# Designing an antibody Fv against KaiB

A proline at the start of a helix marks this site on KaiB, a bacterial circadian clock protein. Leucines and acidic residues follow along the helix, with loops and strands alongside. All structures and binding outcomes here come from computational prediction, not from measurement.

Target: MRVTMASPRAAGAEIWELRLYVADRSPNCLLALANLEDACEKYLAGRYQLEVVDLQKDPRRAADDQILAVPTLVRRLPEPVRKVVGDLSDTDRLLAGLQLRRIDGAT

Starting Fv: VH: EVQLQQSGPELVKPGASVKMSCKASGYTFTKLIVHWNKQSHGKSLEWIGYILDFIGDTGYNHKFKGKATLTVDKSSSTAYMDVRTLTSEDSAVYYCGRLEKDYQKYWGQGTTLTVSS VL: DVLMTQTPLSLPVSLGDQASISCRSSQTLQNSYGDSYLEWYLQKPGQSPKLLIYKASDRSSGVPDRFSGSGSGTDFTLKISRVEAEDLGVYYCFQTLYDPKTFGGGTKLEIK

Computed backbone of the complex, before any changes:
């Protein structure tokens, strides 16, 4: 399954390119999808594109980012490439892995 | 506290369809992750499928593909299951369940479906 | 489909006894990180199931510590150290790694 989520583009804003790799609908993968969407809307509104890659439907895509476990979030832009593994439930770890600072204190 | 309120019991004739609802209330995720399960009288549970409101994705147990259809109304936090072409084998209690943060799982009270010829 | 086999089917106990329920899966429930996608539920008569244990050994919120889960791979156990009247009912194991998700057949915990 390929799903693309994007905010309306703000003029002149850099666009983050994110991929979330999942394999099935295990609780970790479902939670990762929910947590990631929530974080993107809170911290990256207007500045992101998210692709969801389902490795059960297209296993060859795992090689694109050398994915060894699911769920795995990959930030492809801005460089350098970053990976965050797991259900993304710890907001502080997610923000640190994406190299975002907490701006509005949302937790 | 998350609470799931399911629609009331249904008594229907074979060949008909029924649409059940599952409404969430209380403090929850902003996104719905809803699973449905069937329990025939005196038997174990069978997983029917799931629906995600934020990307519109569904997945079905192959045994229920074509039989059950899952939908969601995000604005009212309500999930629906439509079961078609009813037979007596569809008589069961149907539960909705919701996956929340930190693996918290909540179940509705169940909807009893009786298909009577 | 992953077959989940519970034993025993019925487990008569006296209050205060230790109880042990087994669940075996036809395929490993362990992912590449070592997490086991096995849940335990209790269903009391006339009620919906309630989650007791997730990831084979983690207690859900509000579940008393007399409940413990163990095991990995294909063999899993739920133990109740001191059975109380509120623990009576049917216990189900449930695997969430493979689609379709599948339940065990149930184990009825009842008074001798």
């Amino acid at each position: 399954m390929r799903v693309t989520m994007a905010s309306p583009r703000a003029a002149g804003a850099e666009i983050w390119e994110l991929r979330l790799y999942v394999a099935d609908r295990s609780p970790n993968c479902l939670l990762a999808l929910a947590n990631l969407e929530d974080a993107c809307e809170k911290y990256l509104a207007g500045r992101y594109q998210l692709e969801v890659v389902d490795l059960q439907k297209d296993p060859r895509r795992a090689a694109d980012d050398q994915i060894l476990a699911v769920p795995t979030l990959v930030r492809r832009l801005p460089e350098p490439v970053r990976k965050v593994v797991g259900d993304l439930s710890d907001t502080d770890r997610l923000l640190a892995g994406l190299q975002l600072r907490r701006i509005d204190g949302a937790t | 506290e998350v609470q799931l309120q399911q629609s009331g019991p249904e008594l229907v004739k074979p060949g008909a369809s029924v649409k059940m609802s599952c409404k969430a209330s209380g403090y929850t995720f902003t996104k719905l992750i809803v699973h449905w399960n069937k329990q025939s009288h005196g038997k174990s549970l069978e997983w029917i499928g799931y629906i995600l409101d934020f990307i519109g994705d569904t997945g079905y147990n192959h045994k229920f593909k074509g039989k059950a259809t899952l939908t969601v109304d995000k604005s009212s936090s309500t999930a629906y299951m439509d079961v078609r072409t009813l037979t007596s084998e569809d008589s069961a209690v149907y539960y909705c369940g919701r996956l929340e943060k930190d693996y918290q799982k909540y179940w509705g009270q169940g909807t009893t479906l009786t298909v009577s010829s | 489909d992953v077959l989940m086999t519970q034993t025993p089917l019925s487990l008569p106990v006296s209050l205060g006894d230790q109880a042990s329920i087994s669940c075996r899966s036809s395929q490993t429930l362990q992912n590449s990180y070592g997490d086991s996608y096995l849940e335990w539920y209790l269903q009391k008569p006339g009620q919906s199931p309630k989650l007791l244990i997730y990831k084979a050994s983690d207690r859900s919120s509000g579940v008393p510590d007399r409940f413990s889960g163990s095991g990995s791979g294909t063999d899993f156990t739920l133990k109740i150290s001191r059975v109380e009247a509120e623990d009576l009912g049917v216990y189900y194991c449930f695997q969430t790694l493979y689609d379709p998700k599948t339940f065990g057949g149930g184990t009825k915990l009842e008074i001798k």

The prefixes H: and L: mark the binder's heavy and light chains, and unprefixed residues belong to KaiB. Numbering is sequential along each chain rather than following an antibody scheme. Each step is compared with the parent, the best design up to that point.

## H:K31S

H:K31S, in CDR-H1, is predicted to improve binding. The lysine lies against Glu37 and forms a salt bridge with it. Serine instead hydrogen-bonds to Glu37 through both side chain and backbone, and rests against Ala34. Framework residue H:Lys74 takes over the salt bridge, while H:Phe54 reaches Leu50. A small polar residue probably lets the loop sit closer to the helix while still satisfying the glutamate. This variant becomes the parent.

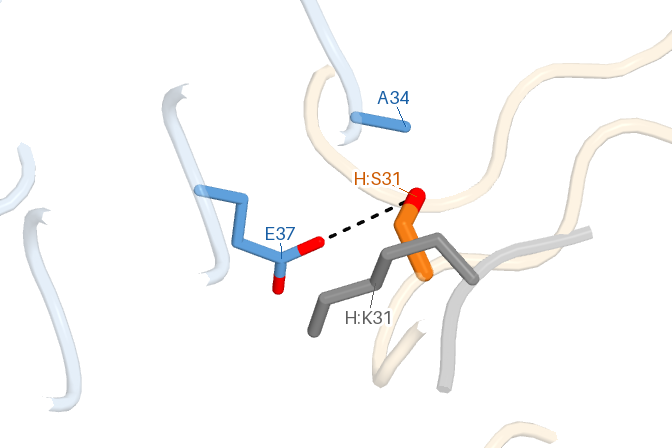
H:K31S beside Ala34 and Glu37, with the old side chain in gray, the new one in orange and target residues in blue. The close-ups each come from a single predicted structure, whose polar contacts are dashed; the text goes by what most predictions agree on, which may be fewer bonds.

## H:L99M

With H:L99M in CDR-H3, predicted binding is essentially unchanged. Leucine contacts Pro27 and Leu31, and the more flexible methionine adds Leu30. H:Tyr103 also gains contact with Asn28, and L:Tyr37 a hydrogen bond to Ser26. These additions bring no clear benefit, which suggests that either hydrophobic side chain serves this nonpolar patch. The parent keeps leucine.

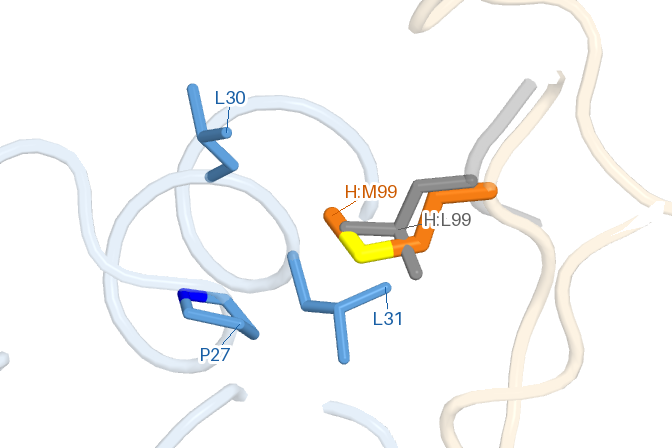
H:L99M with Pro27, Leu30 and Leu31.

## H:F29R + L:K101Y

The pair H:F29R + L:K101Y is predicted to weaken binding. In CDR-H1, phenylalanine covers Leu31, Ala34 and Asn35. Arginine loses Leu31 but hydrogen-bonds to Asn35 and the Ala34 backbone, and forms a salt bridge with Asp38. In CDR-L3, tyrosine preserves the lysine's hydrogen bond to the Arg25 backbone. New polar contacts may not repay the cost of stripping water from them, though either substitution could be responsible. Neither is kept.

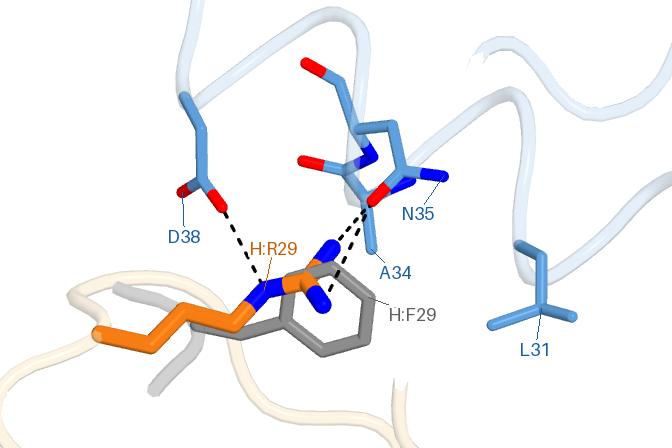
H:F29R with Leu31, Ala34, Asn35 and Asp38.

## L:D99Y

L:D99Y is predicted to impair binding severely. The CDR-L3 aspartate only grazes Arg25, and the tyrosine variant has no reliably modelled binding mode. Losing a negative charge near the arginine, or forcing a ring into limited space, might account for this, but such a slight contact does not settle it. Aspartate stays.

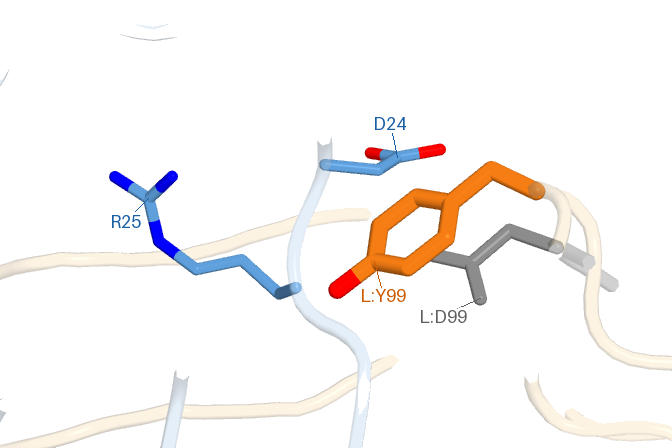
L:D99Y near Asp24 and Arg25.

## H:F54L

Predicted binding is weaker with H:F54L. The CDR-H2 phenylalanine spans Leu33 and Glu37 on the helix and Leu50 on a nearby strand, whereas leucine retains only Glu37. Farther away, L:Asp35 loses its hydrogen bond to Asn28. Hydrophobicity alone seems insufficient here: the ring's reach probably lets it bridge helix and strand. Phenylalanine is retained.

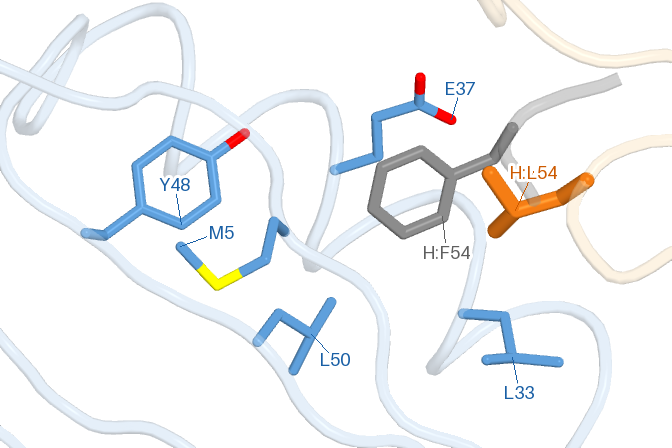
H:F54L among Met5, Leu33, Glu37, Tyr48 and Leu50.

## H:F29K + L:Y98H

Together, H:F29K + L:Y98H are predicted to strengthen binding. Lysine gives up the phenylalanine's contacts with Leu31, Ala34 and Asn35 and merely brushes Asp38. Neither tyrosine nor histidine at L:98, in CDR-L3, makes a consistent target contact. The contacts therefore do not explain the gain, and neither substitution can be credited alone. The result does show that the ring at H:29 is dispensable in this setting. Both substitutions enter the parent.

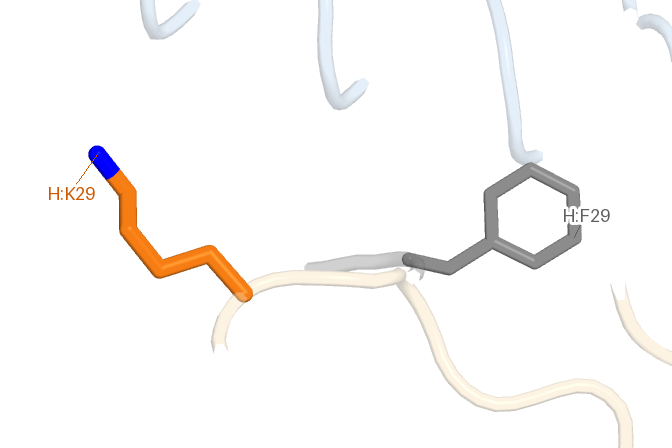
H:F29K, with the old binder overlaid on the new pose and no target residue near enough to draw.

## H:L52W + L:K55R

Predicted binding is much weaker for H:L52W + L:K55R. In the parent, H:Leu52 of CDR-H2 sits against Leu33 and Ala34, and L:Lys55 of CDR-L2 hydrogen-bonds to Asn28. The variant cannot be placed on KaiB with confidence. Tryptophan may be too bulky against the helix, although arginine could also disturb the region around Asn28. The parent is unchanged.

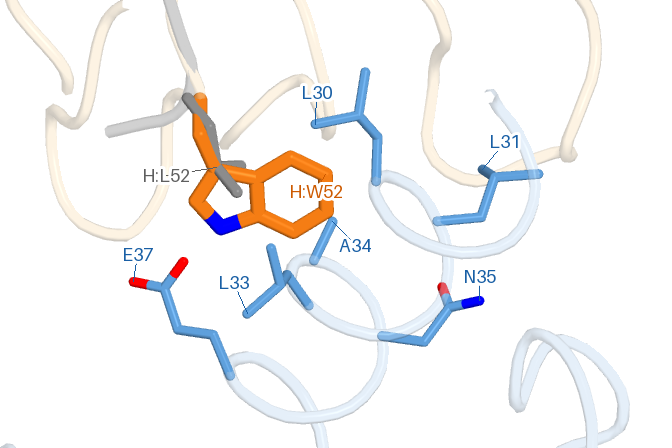
H:L52W overlaid on the earlier design's pose, with Leu30, Leu31, Leu33, Ala34, Asn35 and Glu37.

## H:K101D + L:Y33N

H:K101D + L:Y33N is predicted to impair binding greatly. The CDR-H3 lysine has only marginal contacts, with Leu31, Asn35, Ser89 and Thr91, and aspartate has no persistent ones. In CDR-L1, tyrosine lies along Leu68, Ala69 and Val70, while asparagine leaves that loop and just reaches Asn28.

The Fv also moves on the target. H:Ser31 trades its hydrogen bond to Glu37 for simple contact, H:Ile33 loses Leu31 and H:Leu52 loses Ala34, although H:Thr30 gains a backbone hydrogen bond to Asp38. Loss of an aromatic anchor is a plausible cause, but the charge reversal may contribute. Both substitutions are dropped.

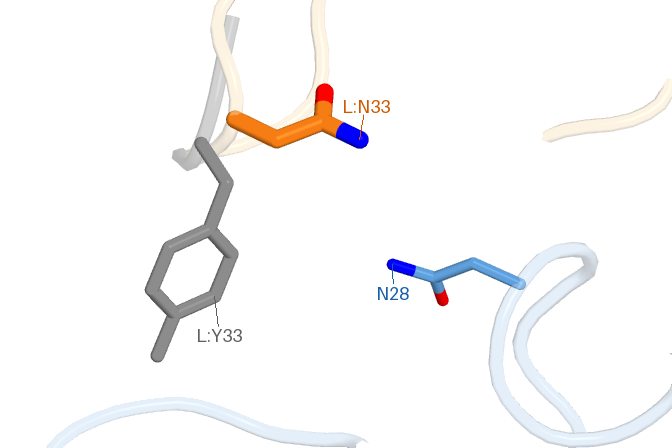
L:Y33N near Asn28, with the old binder overlaid on the new pose.

## L:D35L + L:T96L

The combination L:D35L + L:T96L is predicted to weaken binding sharply. L:Asp35 in CDR-L1 hydrogen-bonds to Asn28, and L:Thr96 in CDR-L3 touches Pro27. No dependable complex emerges with the two leucines. The first cannot hydrogen-bond through its side chain and the second may crowd the proline, but their effects cannot be separated. Neither is carried forward.

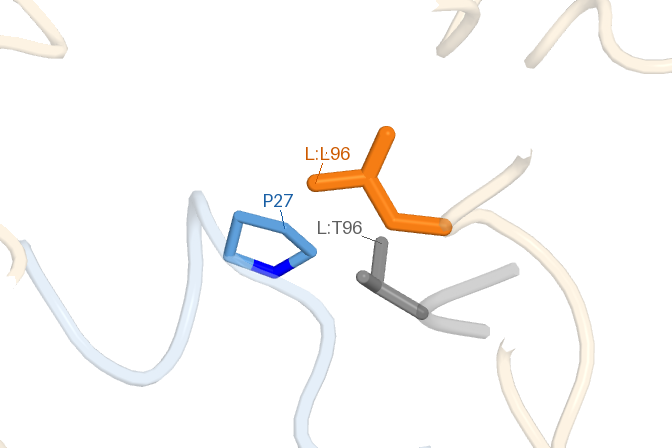
L:T96L beside Pro27.

## H:L99R + L:N31S

With H:L99R + L:N31S, predicted binding is far weaker. H:Leu99 normally meets Pro27 and Leu31, while L:Asn31 of CDR-L1 sits at the fringe of Asp24. The variant's placement is too uncertain to assign contacts. Since methionine is tolerated at H:99, putting a charge against this nonpolar patch is the likelier problem, though arginine is not tested alone. The parent stands.

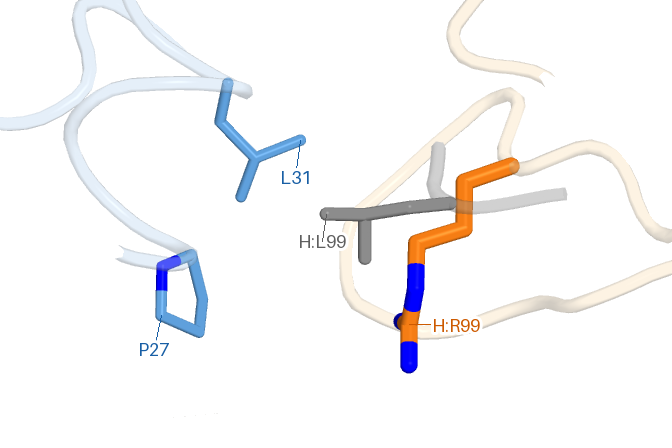
H:L99R with Pro27 and Leu31.

## H:T30N + H:D53T

H:T30N + H:D53T is predicted to impair binding. At H:30 in CDR-H1, threonine and asparagine both make only light contact with Asp38. In CDR-H2, H:Asp53 lies near the like-charged Glu37, and threonine removes that pairing without forming a lasting contact. H:Asp57 also stops lying against Arg25. Any relief of repulsion is apparently outweighed, perhaps by a change in loop shape. The pair is discarded.

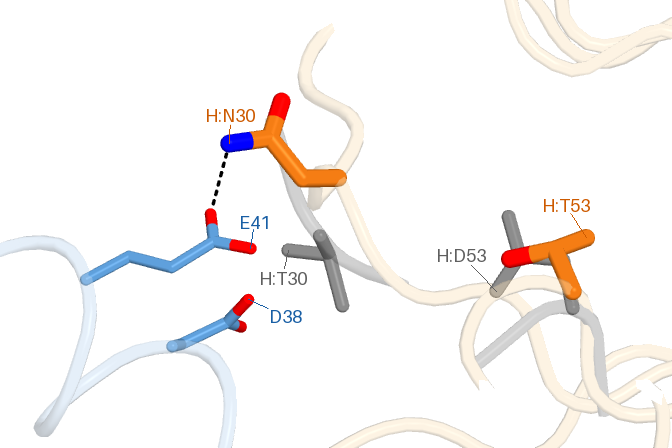
H:T30N + H:D53T near Asp38 and Glu41, with the old binder overlaid on the new pose.

## H:S31Q + H:I33G

Predicted binding is much weaker after H:S31Q + H:I33G, both in CDR-H1. In this parent, the serine touches Ala34 and hydrogen-bonds to Glu37 and Asp38, while the isoleucine covers Leu30, Leu31 and Ala34. The variant yields no trustworthy arrangement. Glycine removes a hydrophobic side chain from the middle of the interface, and glutamine may be too long for the serine's close fit. Neither substitution is adopted.

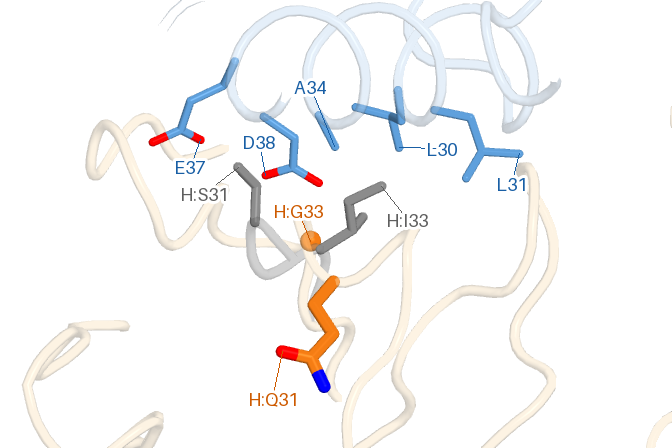
H:S31Q + H:I33G overlaid on the earlier design's pose, with Leu30, Leu31, Ala34, Glu37 and Asp38.

## H:Y103L

On its own, H:Y103L is predicted to weaken binding greatly. Both tyrosine and leucine at this CDR-H3 position contact Pro27, and the only contact lost is the hydrogen bond from L:Lys55 to Asn28. That small difference hardly explains so large an effect. Aromatic rings stack well against proline, so the quality of the contact may matter more than its presence. Tyrosine stays.

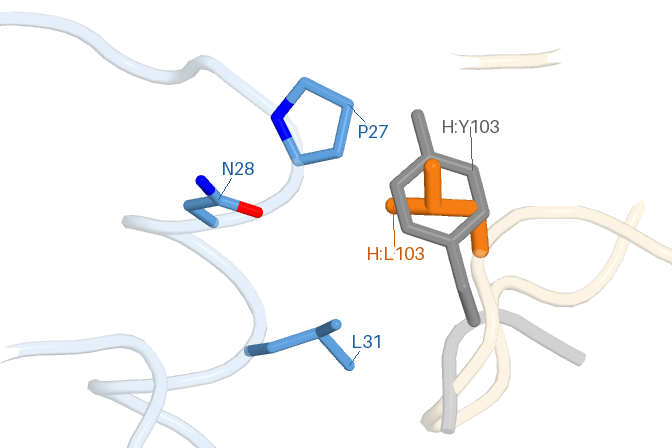
H:Y103L with Pro27, Asn28 and Leu31.

## H:I55L + L:Y37W

Predicted binding is stronger with H:I55L + L:Y37W. In CDR-H2, isoleucine contacts Val3, and leucine extends this to Met5. In CDR-L1, tryptophan stays against Pro27 and Asn28 but gives up the tyrosine's contact with Ser26 and its hydrogen bonds to Ser26 and Asn28.

Elsewhere, H:Leu99 gains Leu30 and H:Tyr103 gains Asn28 and Leu31. L:Asp35 and L:Lys55 lose their hydrogen bonds to Asn28, and H:Asp57 packs less against Arg25. Better nonpolar packing appears to outweigh the lost polar contacts, although the share of each substitution is unknown. This variant becomes the parent.

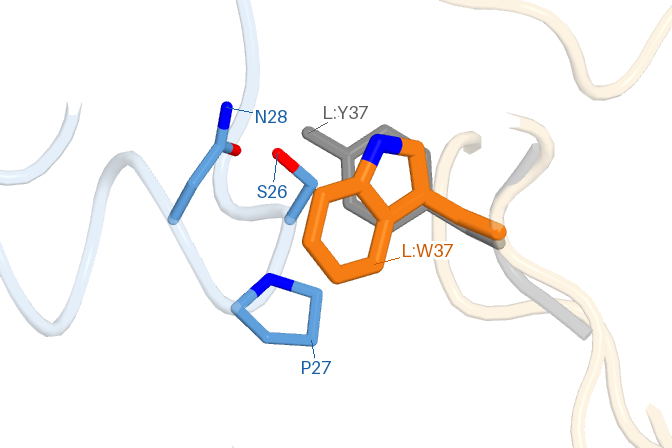
L:Y37W with Ser26, Pro27 and Asn28.

## H:F54G + H:Y103P

H:F54G + H:Y103P is predicted to impair binding heavily. Glycine loses Leu33 and Leu50 and only skims Glu37. Proline keeps Pro27 but lacks the tyrosine's contacts with Asn28 and Leu31 and its hydrogen bond to Asp87. H:Leu55 picks up Leu33 and L:Trp37 picks up Ser26, but CDR-L1 loses contacts with Ala69, Thr72 and Gly86. The result agrees with the single leucine substitutions, which suggest that both rings matter. The parent keeps them.

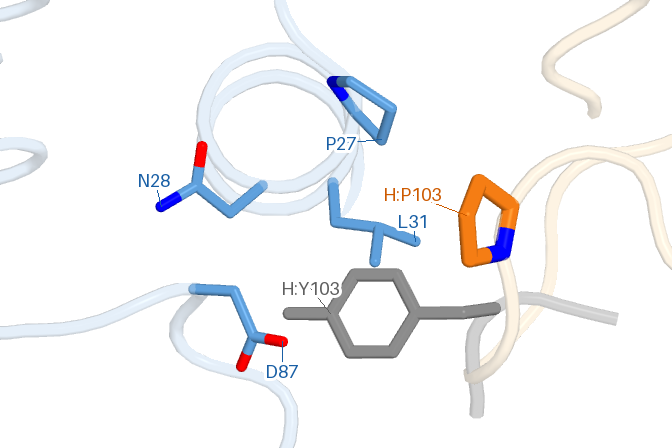
H:Y103P with Pro27, Asn28, Leu31 and Asp87.

## H:D53S + L:D99L

For H:D53S + L:D99L, predicted binding is weaker. Neither residue at H:53 engages the target consistently, while leucine at L:99 makes fuller contact with Arg25 than aspartate does. H:Leu55 gains Glu37, but H:Phe54 loses Leu33 and Leu50, and the salt bridge from H:Lys74 to Glu37 disappears. H:Asp53 may help position its phenylalanine neighbor, or the charge at L:99 may matter, as the tyrosine variant hints. Both aspartates remain.

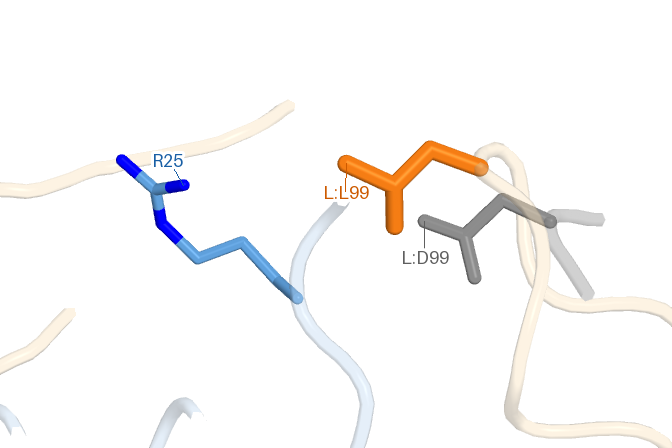
L:D99L beside Arg25.

## H:I33W + L:T96Y

H:I33W + L:T96Y is predicted to weaken binding drastically. The isoleucine fits against Leu30, Leu31 and Ala34, and the threonine against Pro27. With large aromatics in their place, no credible complex is obtained. Overcrowding at either position is a reasonable inference, and leucine at L:96 also belongs to a pair that fares badly. The substitutions are not kept.

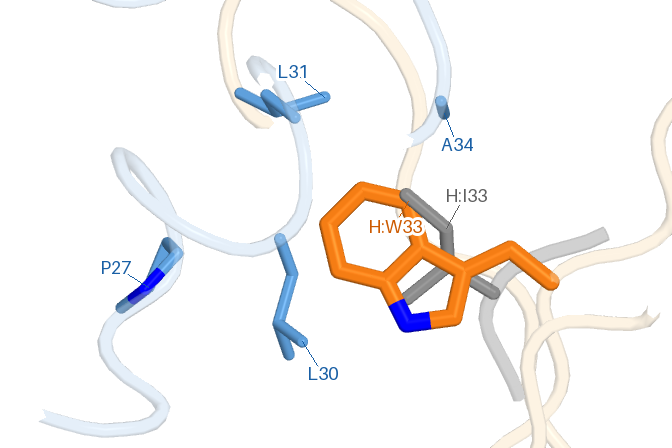
H:I33W with Pro27, Leu30, Leu31 and Ala34.

## The resulting design

The best design carries H:F29K + H:K31S + H:I55L + L:Y37W + L:Y98H. Its predicted binding is far stronger than that of the starting Fv, and its interface is modelled with confidence.

Final Fv: VH: EVQLQQSGPELVKPGASVKMSCKASGYTKTSLIVHWNKQSHGKSLEWIGYILDFLGDTGYNHKFKGKATLTVDKSSSTAYMDVRTLTSEDSAVYYCGRLEKDYQKYWGQGTTLTVSS VL: DVLMTQTPLSLPVSLGDQASISCRSSQTLQNSYGDSWLEWYLQKPGQSPKLLIYKASDRSSGVPDRFSGSGSGTDFTLKISRVEAEDLGVYYCFQTLHDPKTFGGGTKLEIK

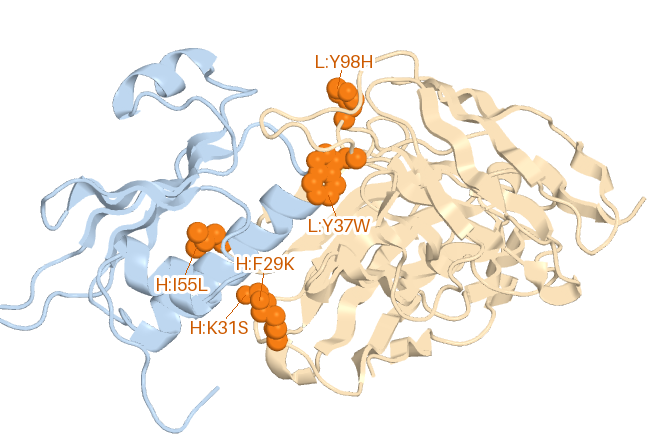
The whole final complex, with KaiB in pale blue, the binder in pale orange and side chains that differ from the start as orange spheres.

## What KaiB wants from a binder

The predictions favor close nonpolar coverage of the helix. Around Pro27, that means aromatics at H:103 and L:37, leucine or methionine at H:99, and the small L:Thr96. Farther along, medium aliphatic residues at H:33 and H:52 cover Leu30, Leu31, Leu33 and Ala34. H:Phe54 bridges to Leu50, and H:Leu55 reaches Val3 and Met5. On the light-chain side, L:Tyr33 lies between the Ala69 loop and Val85 and Gly86, hydrogen-bonding to Thr72 and nearby backbone.

At the charged edges, the predictions favor a small hydrogen-bonding residue at H:31 for Glu37 and Asp38, supported by H:Thr30 and H:Lys74. Arg25 is met by H:Tyr50, a salt bridge from H:Asp57, and a hydrogen bond from L:Lys101 to its backbone.

The clearest things to avoid are replacing the ring at H:54 or H:103 with a smaller side chain and placing tyrosine at L:99. Paired substitutions also argue, less firmly, against extra bulk at H:33, H:52 or L:96, glycine at H:33, charge at H:99, and loss of L:Tyr33 or H:Asp53. Overall, predicted binding seems to depend more on side chains fitting the helix than on adding polar contacts.